Researcher: The target is fluoroacetyl-CoA thioesterase from Actinomycetes.

Target sequence: MSERFAVGATAVREHVVRAEDCATHWENDLPVLATPVLLWLAEVTCMKVVEGALEPSEMTVGFKHDNAQHVAATPEGWTVTVTAEVTEVDGRMLTFAVRAHDGVEVVYRGTHVRAVIDREKFLRRFEEKVARS

Starting minibinder: SETMEQKFRRELAGMNPEQKKKKLREMLRKMRDPNFAEKQGMSENEYMNLAYFMLDEADDDLGPDDPDYRAFLASL

Modelled complex:
């Protein structure tokens, strides 16, 4: 019997680097893929890995990135391939290994953790926080 | 081995509503200690599992105005 979330499950996402993805749009005057965009790609790729295993009332929220390393630059117009794999399932806490490759070399590697949450309960707590402000 | 969340779930399973509320409040107060996880030898994932369980149970059994629930939320 498999766990609801399987260690070793993967997803792949391809992304063509746009001008708005470059560090020049992130307050750093360098015409290369910006690190925050890689973090966004890591998160959405991890979401894709487990989306089919979620109950209708569930979603995941990002908890942390560990050892996020942007190790090579990628120019506008190139395709970055992002791969995410579940490496640990610990109750509602899901750990992923993430890598990205730009066709020449690995450009990103890191660990990402997401929590499975009940969407309506999470939103209720958020709305209650807003109402108290 | 059994996590603190698993132990606490088992403890609550046999309680009436008033006993459950009392136990939830007690645990919420303990978890406000910023060193709780370290003192209990819990990994970060074990702590977050317990924390999300506590938030869900507090929403259901105590309600949003409970002072112990609100204090725990503020400590996260």
């Amino acid at each position: 019997m498999s766990e609801r979330f399987a260690v070793g499950a993967t997803a792949v996402r391809e992304h063509v680097v746009r001008a708005e993805d470059c560090a020049t749009h992130w307050e750093n005057d360098l015409p290369v893929l910006a690190t925050p965009v890689l973090l966004w790609l890591a998160e959405v790729t991890c979401m894709k890995v487990v989306e089919g295993a979620l109950e209708p009332s569930e979603m995941t929220v990002g908890f942390k990135h560990d050892n996020a390393q942007h190790v090579a630059a990628t120019p506008e117009g190139w395709t970055v391939t992002v791969t995410a794999e579940v490496t640990e399932v610990d109750g509602r806490m899901l750990t992923f290994a993430v890598r990205a490759h730009d066709g020449v070399e690995v450009v990103y590697r890191g660990t990402h953790v997401r929590a499975v949450i009940d969407r309506e309960k999470f939103l209720r707590r958020f709305e209650e926080k807003v109402a108290r402000s | 081995s059994e996590t603190m969340e698993q132990k606490f779930r088992r403890e609550l399973a046999g309680m009436n509503p008033e006993q459950k509320k009392k136990k939830l409040r007690e645990m919420l107060r303990k978890m406000r200690d910023p060193n709780f996880a370290e003192k209990q030898g819990m990994s970060e994932n074990e702590y977050m599992n317990l924390a999300y369980f506590m938030l869900d149970e507090a929403d259901d059994d105590l309600g949003p105005d409970d002072p112990d629930y609100r204090a725990f939320l503020a400590s996260l």

Modeller: All structures and binding effects here are computed rather than measured, so they may be mistaken.

Researcher: What does N45→R + Y69→Q do to the starting binder?

Modeller: Predicted binding is greatly reduced. Originally, N45 in binder helix 4 rests against target D90 and M93, while Y69 in helix 5 lies against target R125. The variant has no reliable placement, so its contacts are unknown. Arginine might seem a natural partner for D90, but any such benefit is hidden in the combined result.

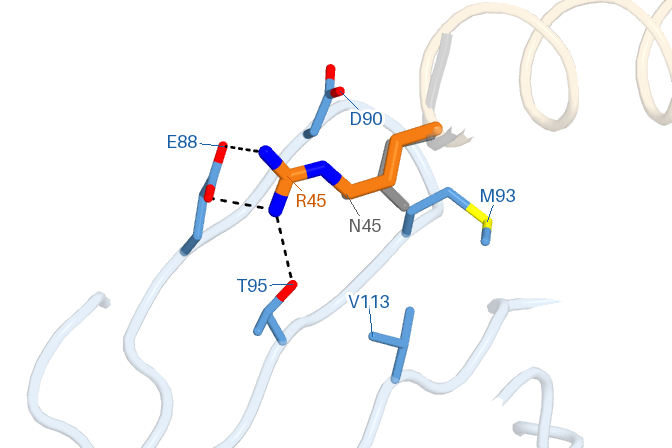
N45→R beside target E88, D90, M93, T95 and V113, with the old side chain gray, the new one orange and target residues blue. These views use one predicted model apiece and draw its polar contacts as dashes; a bond that most other predictions lack is treated as absent in the text.

Researcher: How about E44→D + E46→I + D56→Q, all in helix 4?

Modeller: That is computed to be strongly unfavorable. Binder E44 forms a salt bridge with target K64, E46 only grazes target D90, and D56 pairs with target R92 and R125. No dependable pose emerges for the variant. Shortening one acid and neutralizing another could weaken those salt bridges, though the effects cannot be separated.

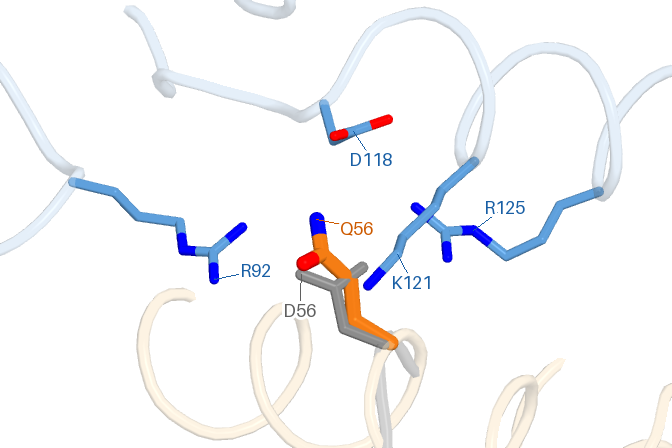
D56→Q, overlaid on the earlier design's pose, with target R92, D118, K121 and R125.

Researcher: And S43→Y + D56→W?

Modeller: It is expected to reduce affinity sharply. Binder S43, in a loop, hardly reaches target D90, whereas D56 sits among target R92, K121 and R125. How the variant would dock is uncertain. Tryptophan brings bulk and no charge to a positive patch, a plausible cost, although the new tyrosine may contribute too.

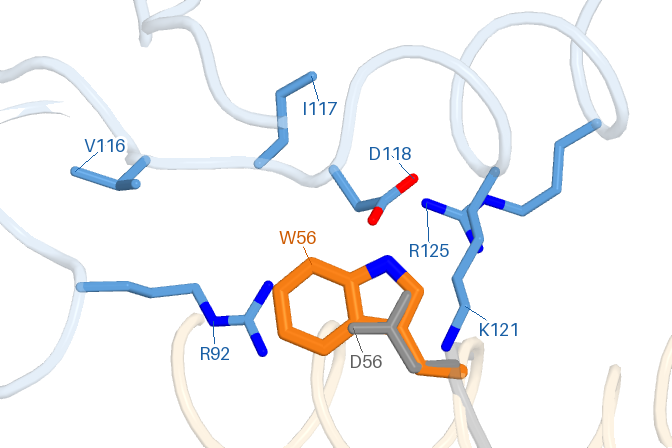
D56→W, superimposed on the earlier design's pose, near target R92, I117, K121 and R125.

Researcher: What happens with Y52→E + R70→M?

Modeller: Predicted binding is much reduced. Binder Y52, in helix 4, covers target R92, A115 and I117, and R70, in helix 5, lies near the similarly charged target R132. The new contacts cannot be assigned with confidence. Methionine should remove that repulsion, but putting glutamate against a partly nonpolar surface may cost considerably more.

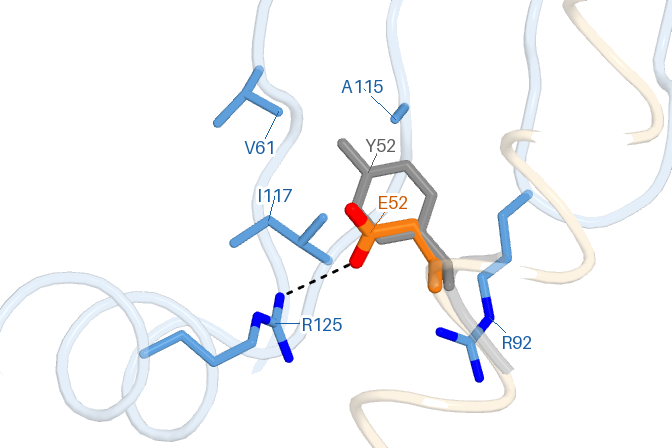
Y52→E with target V61, R92, A115, I117 and R125.

Researcher: What about N45→D + Y52→M?

Modeller: The pair is computed to be unfavorable, again without a trustworthy pose. Aspartate at binder position 45 could repel target D90, which the asparagine touches. Methionine is hydrophobic but may not reproduce the tyrosine's broad contact with target A115 and I117. The starting sequence remains the working design.

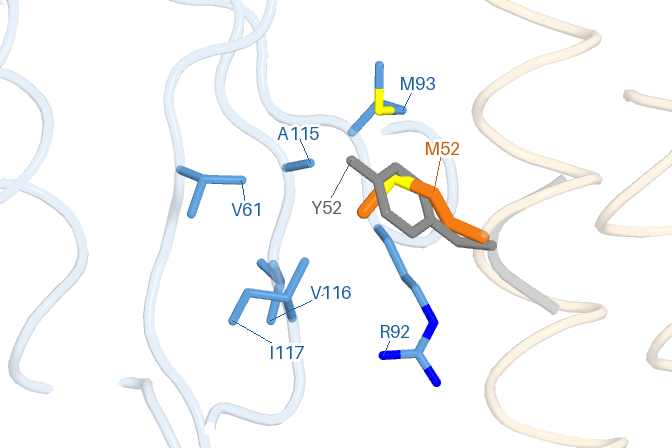
Y52→M near target V61, R92, M93, A115 and I117.

Researcher: How does N45→F + A51→L fare?

Modeller: Predicted binding is improved, and this becomes the working design. Binder F45 retains the contacts with target D90 and M93 and also reaches E88 and V113 on the target's strands. Position 51, also in helix 4, has no persistent target contact before or after. An aromatic ring against methionine and valine is an attractive explanation, but a contribution from L51 cannot be excluded.

Elsewhere, binder D59 switches its salt bridge from target R125 to R124, and the backbone of binder L73 gains a hydrogen bond to target R132. Binder R70 is no longer close to that arginine, and P64 loses contact with target E128.

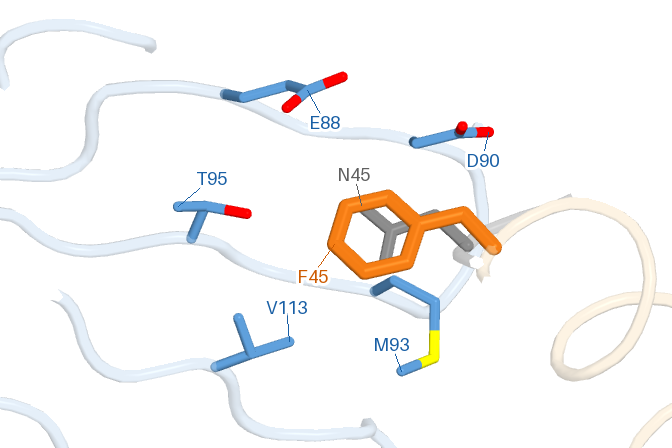
N45→F with target E88, D90, M93, T95 and V113.

Researcher: From there, what does D56→I + D59→I + R70→K do?

Modeller: It is expected to reduce affinity greatly. In the working design, binder D56 pairs with target R92 and R125, D59 with target R124, and R70 with target E128. The variant cannot be placed reliably. Lysine preserves a positive charge, but the isoleucines cannot form salt bridges, so the loss of the helix 4 acids is the likelier cause.

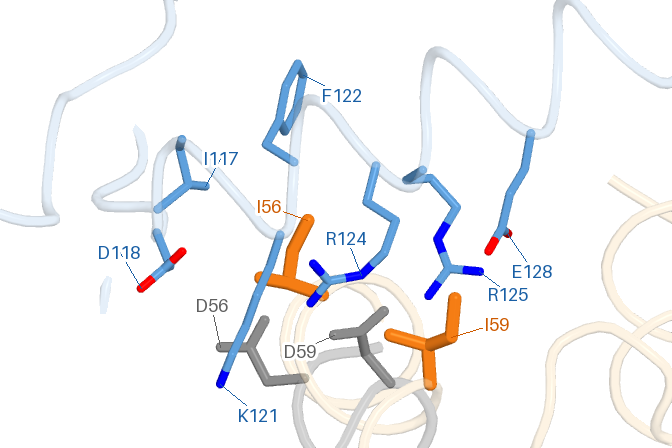
D56→I + D59→I near target I117, K121, R124, R125 and E128.

Researcher: And E44→M + F45→Q + D59→E?

Modeller: Predicted binding is reduced. Binder M44 still touches target F63 but lacks the salt bridge to K64. Q45 keeps target M93 and V113, gives up E88 and D90, and adds contact with F63 and a hydrogen bond to K64. E59 pairs with both target R124 and R125 and leans on K121.

Other contacts shift, with binder Y52 trading target R92 for F122 and binder M48 leaving target M93. The additions apparently fail to repay the losses, though no single mutation can be blamed.

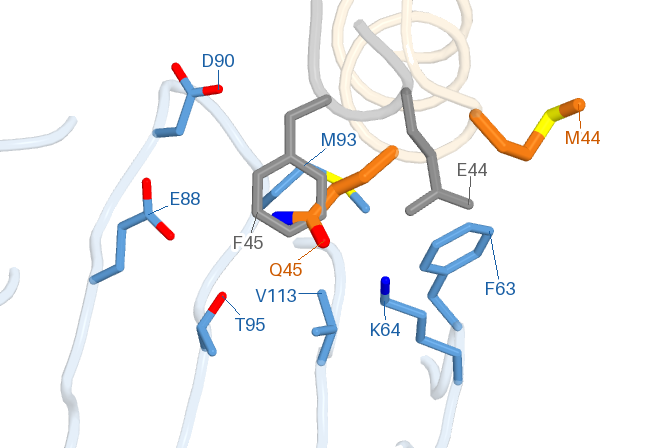
E44→M + F45→Q near target F63, K64, D90, M93 and V113.

Researcher: What comes of N49→H + D56→T + A74→N?

Modeller: It is computed to be highly unfavorable. Binder N49, in helix 4, hydrogen-bonds to target D90 and to the backbone of D90 and R92, while A74 in helix 5 just brushes target R132. The variant's binding geometry is unresolved. Histidine may not fit the asparagine's hydrogen-bond network, and threonine lacks the charge behind the D56 salt bridges.

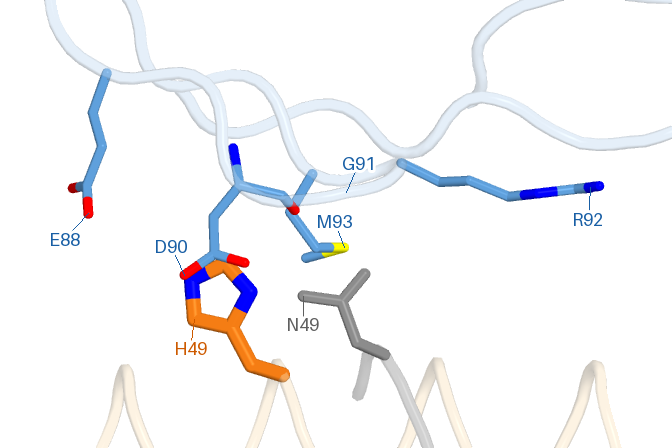
N49→H with target E88, D90, G91, R92 and M93.

Researcher: What about F8→M + K30→L + D61→F?

Modeller: This is expected to enhance affinity, and all three mutations enter the working design. They lie in binder helices 1, 2 and 4, respectively, and neither the old nor the new residues consistently touch the target. Binder D59 regains its salt bridge to target R125, and P64 again meets target E128. An indirect effect on the binder's shape is possible, but the contacts do not establish a cause.

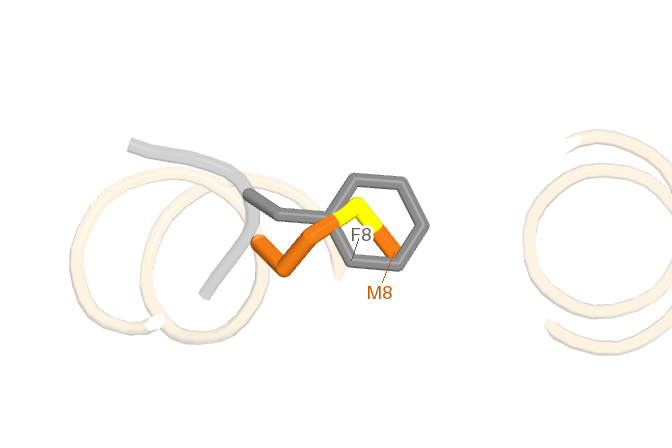
F8→M, with no target residue near enough to be drawn.

Researcher: And L28→M + P64→I?

Modeller: Predicted binding is greatly improved, so both are carried forward. Binder position 28, in helix 2, makes no lasting target contact in either form. In the loop, I64 lies against target E128, as proline does. Binder L73 now touches E128 as well, while D59 loses its bridge to target R125. Replacing proline may let the loop and helix 5 settle differently, but these modest shifts do not fully explain the gain, and M28 may share the credit.

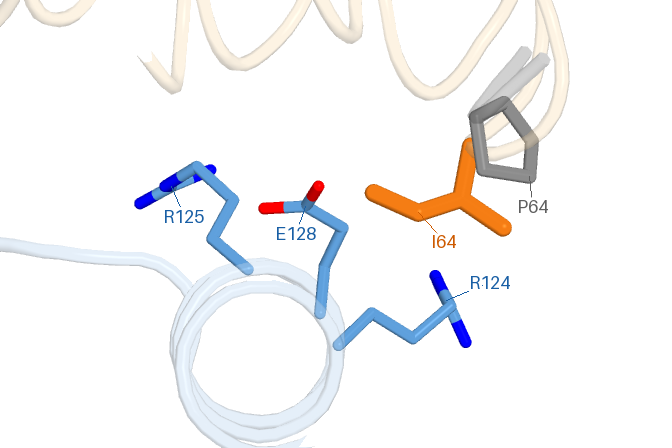
P64→I beside target R124, R125 and E128.

Researcher: How does L55→E + L73→D compare with that design?

Modeller: It is computed to be strongly unfavorable. Binder E55, in helix 4, keeps the leucine's contact with target R125 and adds a salt bridge to it. D73, in helix 5, pairs with target R132 but loses the backbone hydrogen bond there and the packing against R125 and E128. Exposed charge pairs compete with water, and may be worth less here than leucines covering the nonpolar stems of those target side chains.

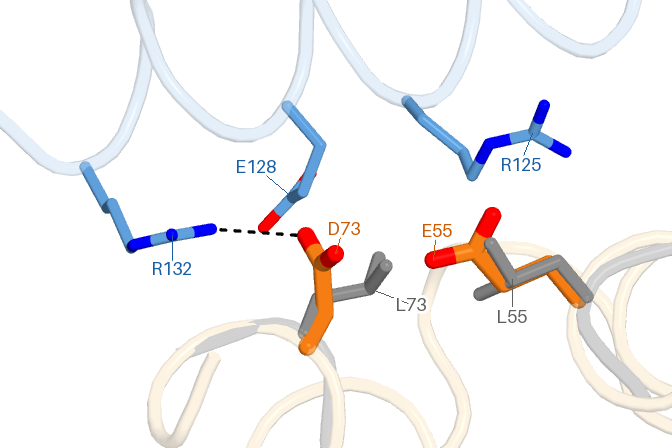
L55→E + L73→D with target R125, E128 and R132.

Researcher: What does I64→A + A74→D give?

Modeller: Predicted binding is sharply reduced. Binder A64 still reaches target E128, and D74 turns simple contact with target R132 into a salt bridge. However, binder D59 leaves target K121 and R124 for R125, and binder L73 loses its contact with R125. A smaller loop residue, a new charge in helix 5, or both may disturb the fit along the target helix.

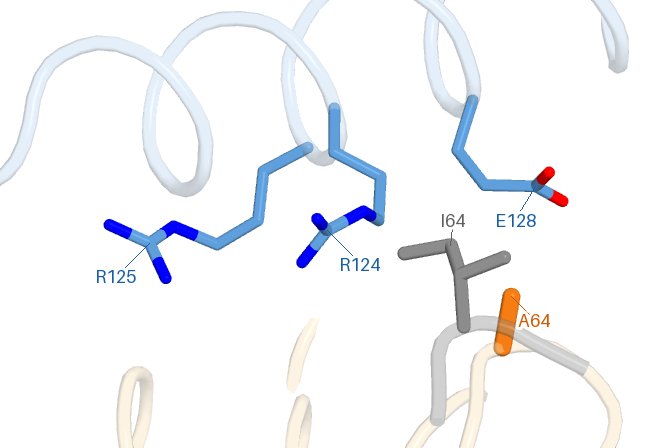
I64→A beside target R124, R125 and E128.

Researcher: What about Y69→I + L73→G?

Modeller: This variant is expected to reduce affinity by a wide margin. Binder Y69 and L73 both rest on target R125, and L73 also on E128. I69 has no sustained target contact, and G73 keeps only the backbone hydrogen bond to target R132. Lost packing probably matters, and glycine may also destabilize helix 5. Binder R9 additionally approaches target R92, a possible repulsion.

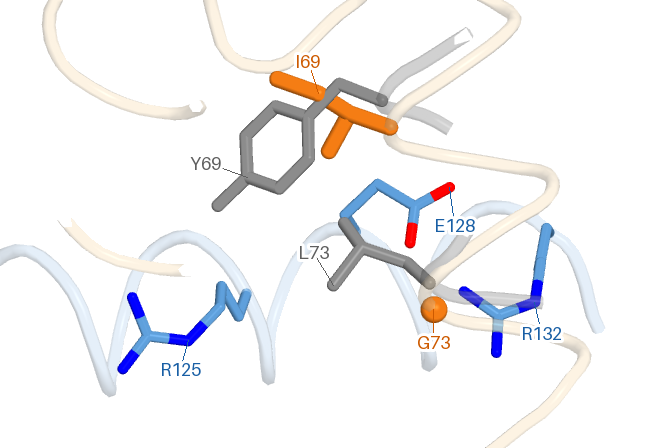
Y69→I + L73→G with target R125, E128 and R132.

Researcher: And D59→G + L73→Y?

Modeller: That is computed to be very unfavorable. Binder G59 loses the contact with target K121 and the salt bridge to R124. Y73 stays against target R125 and hydrogen-bonds to its backbone, but gives up E128 and R132, and binder A74 also leaves R132. The missing acid, glycine's flexibility within a helix and the larger ring could each contribute.

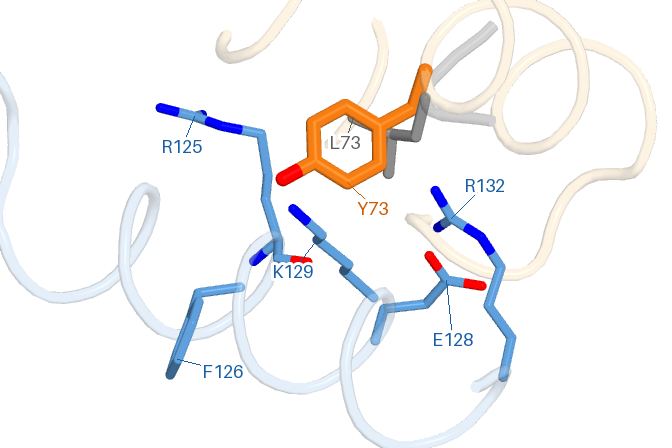
L73→Y near target R125, F126, E128, K129 and R132.

Researcher: How does D59→Q + A74→D turn out?

Modeller: Predicted binding is greatly reduced. Binder Q59 still touches target K121 but exchanges the R124 salt bridge for a hydrogen bond to R125. D74 again pairs with target R132, while binder L73 loses its backbone bond to that residue and its contact with target E128. New contacts from binder L55 and I64 apparently do not compensate. Both D74 variants disturb L73 and lose the R124 bridge, so the cause remains ambiguous.

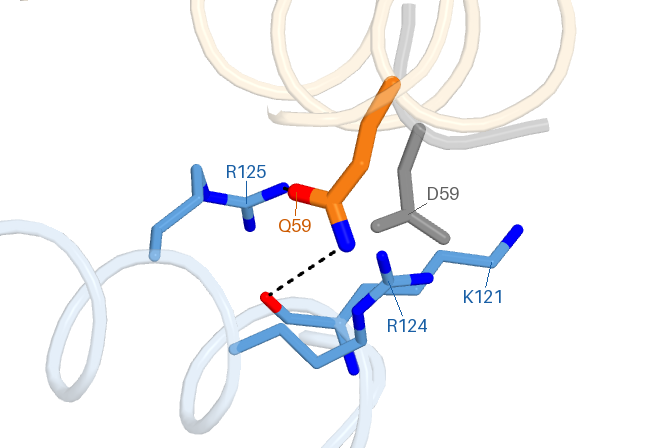
D59→Q with target K121, R124 and R125.

Researcher: Which design is best overall?

Modeller: The one carrying F8→M + L28→M + K30→L + N45→F + A51→L + D61→F + P64→I. Its predicted binding is greatly improved over the start, and its interface is modelled with confidence.

Final sequence: SETMEQKMRRELAGMNPEQKKKKLREMMRLMRDPNFAEKQGMSEFEYMNLLYFMLDEADDFLGIDDPDYRAFLASL

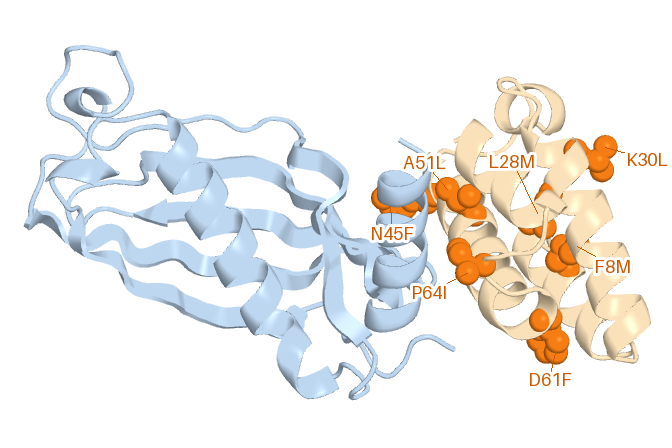
The final complex, with the target pale blue, the binder pale orange and side chains that differ from the start as orange spheres.

Researcher: What does this target want from a binder?

Modeller: The predictions favor a helix that lays hydrophobic side chains on the target's strands: binder F45 on target M93 and V113, M48 on F63 and M93, and Y52 on A115 and I117. Binder N49 supplies an amide for hydrogen bonds around target D90. Acids meet the positive residues, with binder E44 pairing with target K64, D56 with R92 and R125, D59 with R124, and D60 with K121.

Along target R125, E128 and R132, the predictions favor packing by binder L55, I64, Y69, L73 and A74, plus a salt bridge from binder R70 to E128. They disfavor variants that strip the charge from binder D56 or D59, remove the rings at 52 or 69, replace L73, or put acids at 55 or 74, even when new salt bridges appear. Because every variant combines mutations, some away from the interface, each single-position preference remains an inference.